Tuning a minibinder against Agrobacterium fabrum single-stranded DNA-binding protein

The starting design is a helical minibinder of 70 residues that rests its first and third helices on the SSB domain of single-stranded DNA-binding protein from Agrobacterium fabrum. All structures and binding effects described here are model predictions, and none is an experimental finding.

Target sequence: VNKVILIGNVGADPEIRRTQDGRPIANLRIATSETWRDRNSGERKEKTEWHTVVVFNEGLCKVVEQYVKKGAKLYIEGQLQTRKWQDQTGNDRYSTEIVLQGFNSTL

Starting design: SSEEEVNLRAAELLARLNGGRFEEFVRKLRERGSEDSEDELMIRMVRRVRAALRRFPGASDEAIIDYVIQ

Modelled complex:
């Protein structure tokens, strides 16, 4: 099973692009935060992780375009996808993203 | 499919609920004794919206929202 659930805040206004055939693609940066109390010091700790979310579903892209802005709190169901690309020096690079593509995805 | 329609309609409703109506949902559950985290309550809200849409597919958006927040 490949399923990811994220609850977090949008870090910047979503970027909406269009393919050559006019289909929208939305890119979001989502911050998830975890807090706990350090067992030894009693100090409150926080860890923030950043995630790239890519929305290929056209209906969800319309929701993103209409309602989602920087700071919005989102619930996301999607899938992990790792893509390979080459940097300027020809080295392989790998990026892991959360993809909202099929009918079993949501935000 | 009906699941796709539920997911899309739920996404729109949840986007509209985010903020004040979610705070109302949280407040009502706290009054009933919930100690769940805000994230756990968000999961509960998502589940309730989806369940309401499956059960009452012809209901208005406002009826769904009222049912969920009650």
């Amino acid at each position: 099973v490949n399923k990811v659930i994220l609850i977090g805040n949008v870090g910047a206004d979503p970027e909406i692009r269009r393919t050559q055939d006019g289909r929208p693609i939305a890119n979001l940066r989502i911050a998830t935060s975890e807090t706990w109390r350090d067992r030894n010091s009693g100090e409150r700790k926080e860890k923030t992780e950043w995630h790239t979310v890519v929305v290929f579903n056209e209906g969800l892209c319309k929701v993103v375009e209409q309602y989602v802005k920087k700071g919005a709190k989102l619930y996301i169901e999607g899938q992990l996808q790792t893509r390979k690309w080459q940097d300027q020096t020809g080295n392989d690079r790998y990026s892991t993203e959360i993809v909202l593509q099929g009918f079993n995805s949501t935000l | 499919s009906s699941e796709e329609e539920v997911n899309l309609r739920a996404a729109e409703l949840l986007a509209r609920l985010n903020g004040g109506r979610f705070e109302e949902f949280v407040r009502k559950l706290r009054e009933r004794g919930s100690e769940d985290s805000e994230d756990e309550l968000m999961i509960r809200m998502v589940r309730r919206v989806r369940a309401a849409l499956r059960r009452f597919p012809g209901a208005s958006d406002e009826a769904i929202i009222d049912y969920v927040i009650q």

On binder helix 1, E4 lies against target F103, and N7 hydrogen-bonds to that residue's backbone. Binder L8 meets target G59, while binder E12, A15 and R16 gather around target Y67. Binder N18 hydrogen-bonds to the backbone of target K73.

Helix 3 covers the target's strands. Binder D39, M42, I43 and V46 together pack over target I7, K73 and Y75. Salt bridges join binder E38 and D39 to target K73, and binder R50 to target E77.

Each mutant is built on the template, meaning the best design so far, and compared with it. Mutations always name binder residues.

Mutant 1. E3L replaces a glutamate near the start of helix 1 that has no steady contact with the target. The mutant scores above the template. L3 now packs against F103 in a target loop, and covering that aromatic ring with a nonpolar side chain probably explains the gain. Elsewhere, binder E12 gains a hydrogen bond to target Y67, and binder F22 settles against target K73, which loses its salt bridge to binder D39. E3L is carried forward.

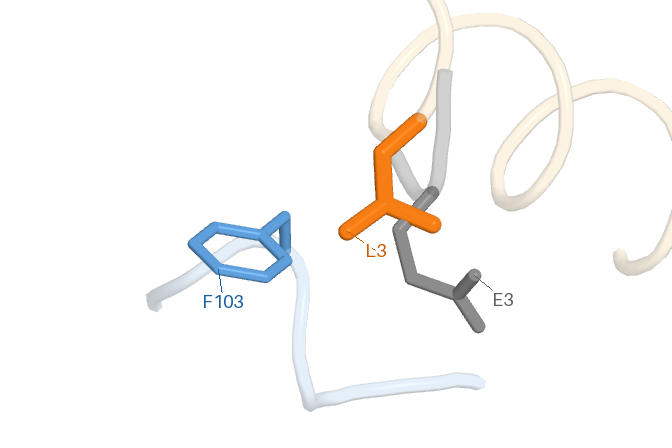
E3L beside target F103, with the old side chain in gray, the new one in orange and target residues in blue. Throughout, dashed lines are the polar contacts of just the one model drawn; a bond that most other predictions lack is treated as absent in the text.

Mutant 2. N7M and E12L change two polar residues on helix 1: N7 hydrogen-bonds to the backbone of target F103, and E12 both packs against and hydrogen-bonds to target Y67. The pair ranks higher. M7 lies against target L60 and F103, and L12 against target V63. Burying these greasy surfaces seems to be worth more than the lost hydrogen bonds, though the credit cannot be divided between the mutations. Both join the template.

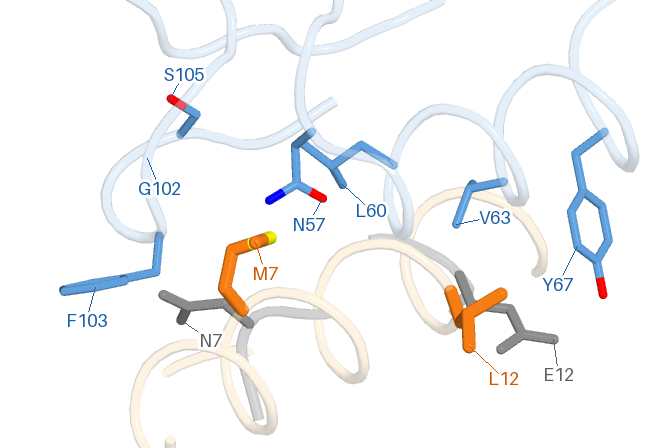
N7M and E12L with target residues including L60, V63, Y67 and F103.

Mutant 3. A15L enlarges a helix 1 alanine that touches target Y67. This design scores above the template. L15 reaches target V68, plausibly filling nonpolar space that a methyl group leaves empty. Binder E4 regains its contact with target F103, while binder R16, E38 and I43 let go of target Y67, K73 and I7, respectively. The template now carries A15L as well.

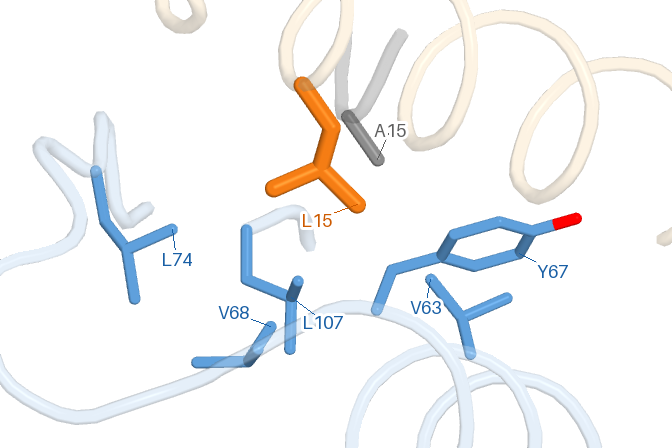
A15L among target V63, Y67, V68, L74 and L107.

Mutant 4. L3V and F22L shrink the leucine on target F103 and the helix 2 phenylalanine on target K73. The result ranks far lower, so the template stays. Both new residues keep their partners, and salt bridges from binder E38 and D39 to target K73 even return. The contacts do not explain the drop, though smaller side chains may cover the same partners less fully.

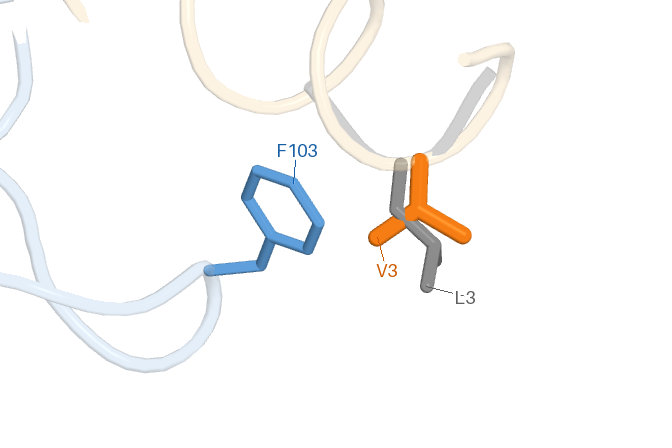
L3V next to target F103.

Mutant 5. S1G alters the binder's first residue, which only grazes target F103, and L12K puts a charge where leucine packs on target V63 and Y67. The mutant scores about level with the template and is not adopted. G1 makes no steady contact, while K12 keeps target V63 but not Y67. Lysine's hydrocarbon stem may stand in for leucine while its charged tip stays in water.

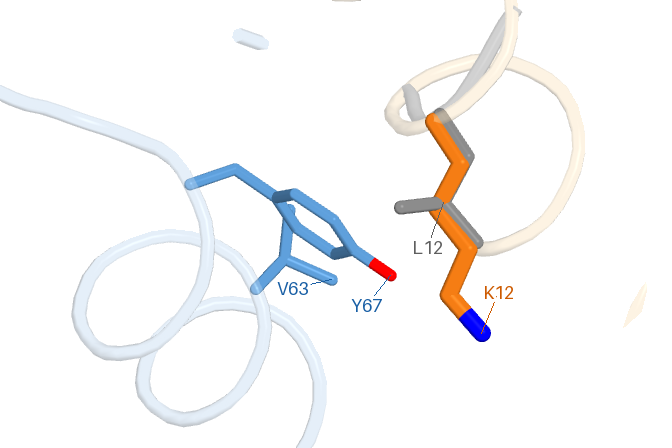
L12K with target V63 and Y67.

Mutant 6. L3V shortens the side chain on target F103, and A11V enlarges a helix 1 alanine that brushes target L60 and L107. Together they rank lower and are set aside. V3 still meets target F103 and V11 packs on target L60 and T106, but binder L15 loses target V68. Valine at 11 may prop the helix away from the surface, although L3V could also be responsible.

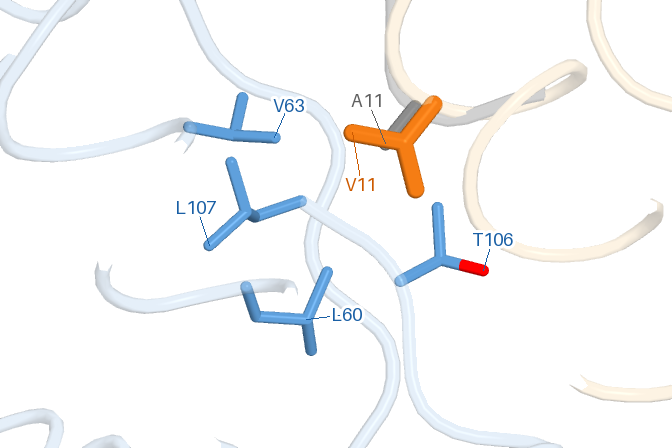
A11V among target L60, V63, T106 and L107.

Mutant 7. D39Y swaps a helix 3 aspartate lying against target I7 for tyrosine. It scores far below the template. The model no longer places the binder with confidence, so no new contacts can be described. The ring may be too bulky for this spot, or the negative charge near target K73 may be missed.

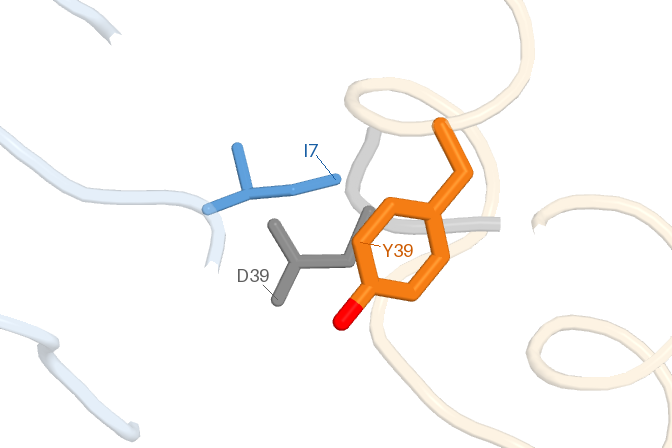
D39Y beside target I7.

Mutant 8. M42L and M45F both fall on helix 3, where M42 spans target I7, K73 and Y75 and M45 has no steady target partner. This mutant ranks far lower. L42 retains only target I7, and F45 finds no lasting contact. The binder shifts: its I43 gains target Y75, but its E4, M7 and L15 lose target F103, L60 and V68, respectively. Branched leucine may lack methionine's flexible reach, or the new ring may disturb the binder's own packing.

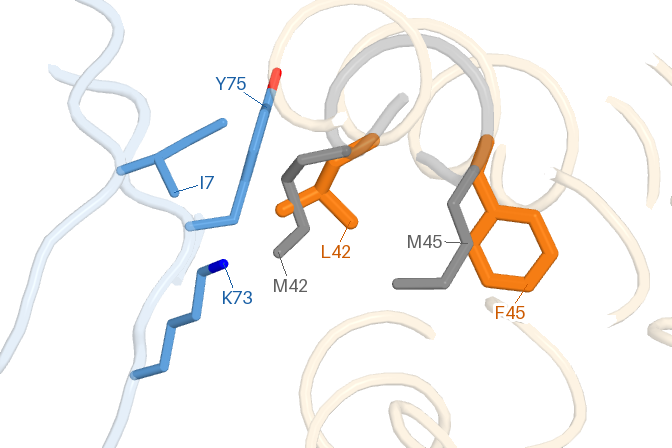
M42L and M45F with target I7, K73 and Y75.

Mutant 9. E4R reverses the charge of a helix 1 residue lying on target F103, and F22V trims the side chain on target K73. The combination falls far below the template. R4 only skims target G59, and V22 has no steady contact. Binder L15 also loses target V68, and binder M42 loses target K73. Weaker packing at both ends of the site is a likely cause, with neither mutation singled out.

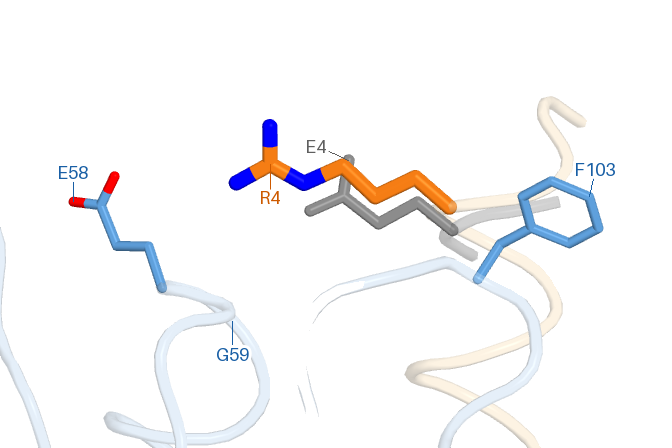
E4R near target E58, G59 and F103.

Mutant 10. R50I replaces the helix 3 arginine that forms a salt bridge with target E77. On its own, it ranks far lower. I50 makes no steady contact with the target. Isoleucine is shorter and uncharged, which suggests that this acidic spot needs a long, positive partner.

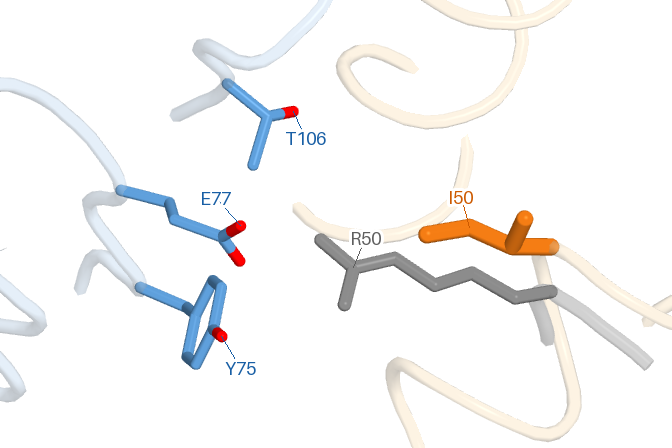
R50I with target Y75, E77 and T106.

Mutant 11. E38Q neutralizes a helix 3 glutamate with no steady target contact, and V46I adds a carbon to the valine on target Y75. The pair scores far below the template. Q38 stays free and I46 still meets target Y75, but binder M42 loses that tyrosine and binder L15 loses target V68. The extra bulk may crowd a snug fit, though the lost charge could matter too.

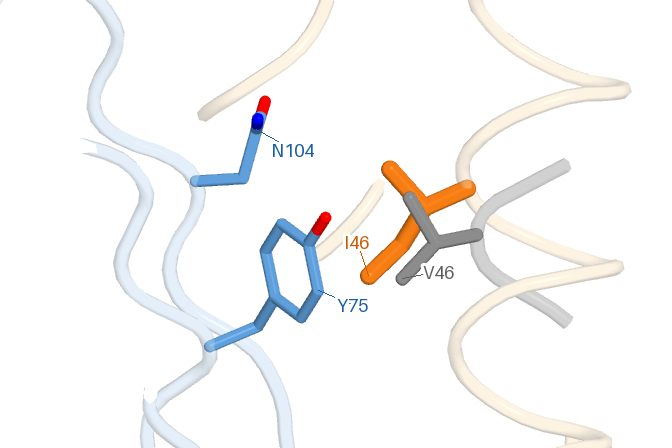
V46I beside target Y75 and N104.

Mutant 12. M7A cuts back the methionine that, in the template, packs on target L60, F103 and S105. The mutant ranks lower. A7 makes only glancing contact with target F103. As the sole mutation, it supports the idea that a long side chain here usefully fills the space between the target's helix and loop.

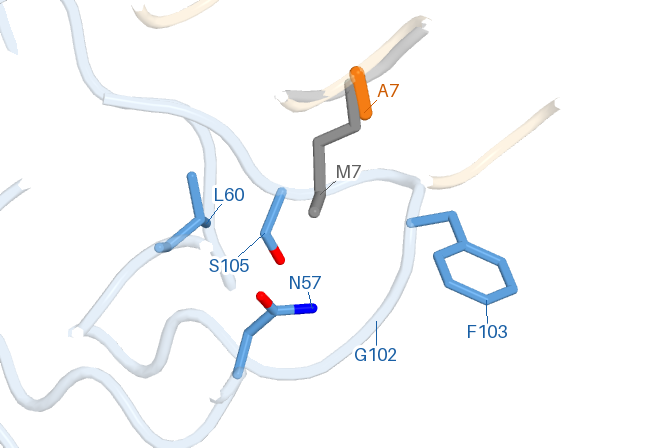
M7A among target N57, L60, G102, F103 and S105.

Mutant 13. L3Q makes the residue on target F103 polar, and V46Y puts a large ring in place of the valine on target Y75. This design lands far below the template. Q3 keeps target F103, Y46 packs on target Y75 and T106, and binder L14 and I43 also reach target Y75. However, the salt bridge from binder R50 to target E77 breaks. The tyrosine may displace that arginine, and glutamine may suit the target's phenylalanine less well than leucine.

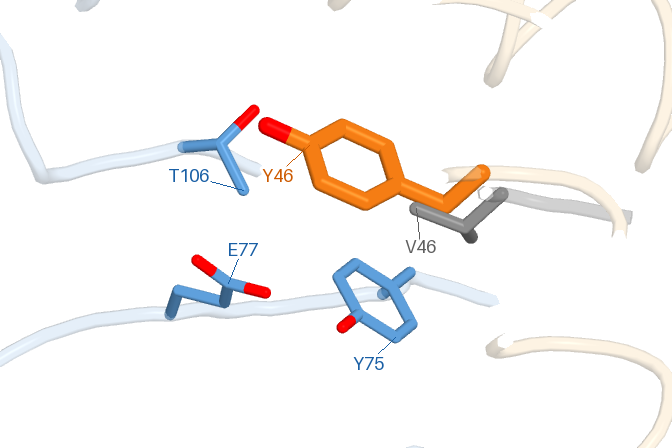
V46Y with target Y75, E77 and T106.

Mutant 14. V46M, alone, lengthens the side chain resting on target Y75. It ranks far lower. M46 still packs on that tyrosine, so the contacts offer no clear explanation. Every larger residue tried here appears in a lower-ranking mutant, which hints at a space best suited to compact valine.

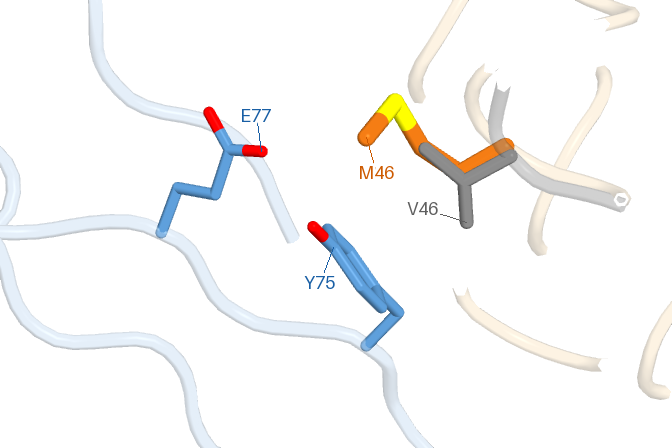
V46M beside target Y75 and E77.

Mutant 15. N18Q adds a methylene to the helix 1 asparagine that packs against target K73. The mutant scores below the template. Q18 only brushes target K73 and Y75, while binder L15 loses target V68 and binder M42 loses target K73. The amide is unchanged, so the extra length probably unsettles the fit.

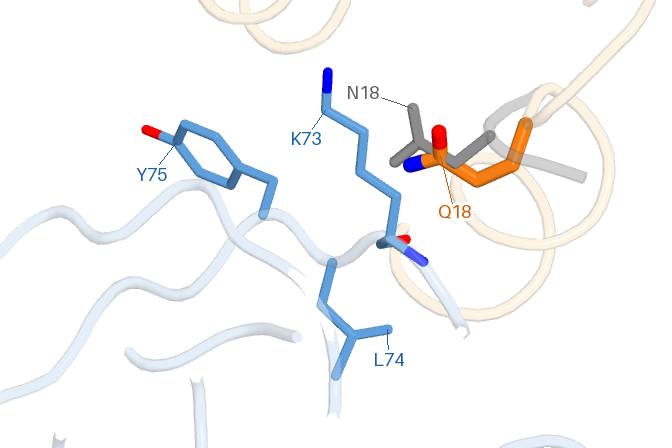
N18Q with target K73, L74 and Y75.

Mutant 16. F22Q replaces the ring on target K73, and R50H replaces the arginine paired with target E77. The result ranks far lower. Q22 and H50 just graze target K73 and T106, respectively, and the salt bridge is gone. Binder M7 gains target N57, binder L15 trades target V68 for Y67, and binder M42 loses target K73. Histidine is short and mostly neutral, so the drop fits the one seen with R50I, though F22Q may contribute.

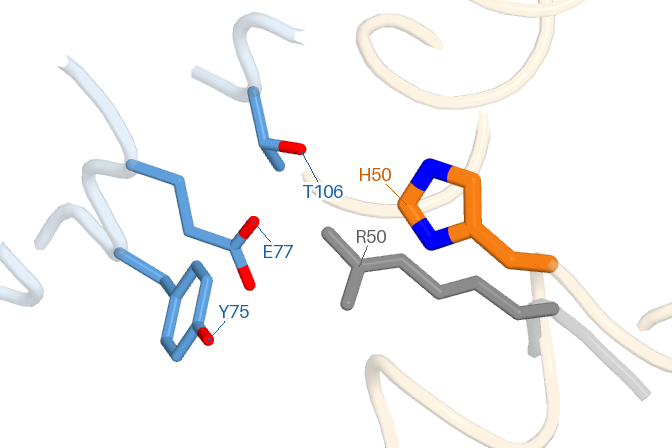
R50H near target Y75, E77 and T106.

The best design overall is mutant 3, carrying E3L, N7M, E12L and A15L. It ranks far higher than the starting design, and its interface is predicted with confidence.

Final design: SSLEEVMLRAALLLLRLNGGRFEEFVRKLRERGSEDSEDELMIRMVRRVRAALRRFPGASDEAIIDYVIQ

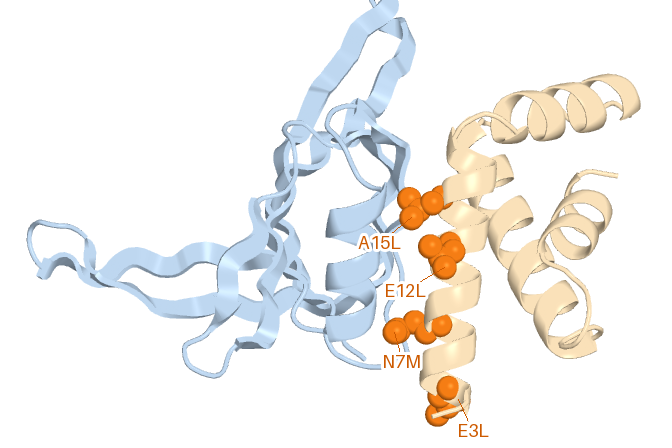
The whole final complex, with the target in pale blue, the binder in pale orange and the side chains that differ from the start as orange spheres.

The predictions favor a nonpolar face on binder helix 1: leucine at 3 against target F103, methionine at 7 between target L60 and F103, and leucine at 15 reaching target V68. Binder L8 and L12 complete that face over target G59, L60, V63 and Y67, although position 12 appears to tolerate lysine.

Over the target's strands, the predictions favor the original residues: short, polar N18 against target K73, small D39 by target I7, compact V46 on target Y75, and long, positive R50 paired with target E77. Binder E4, F22 and M42 also seem worth keeping, though each was changed only alongside another mutation. The changes to avoid are added bulk at binder positions 18, 39 and 46, smaller side chains at 7 and probably 3 and 22, and any loss of the salt bridge at 50.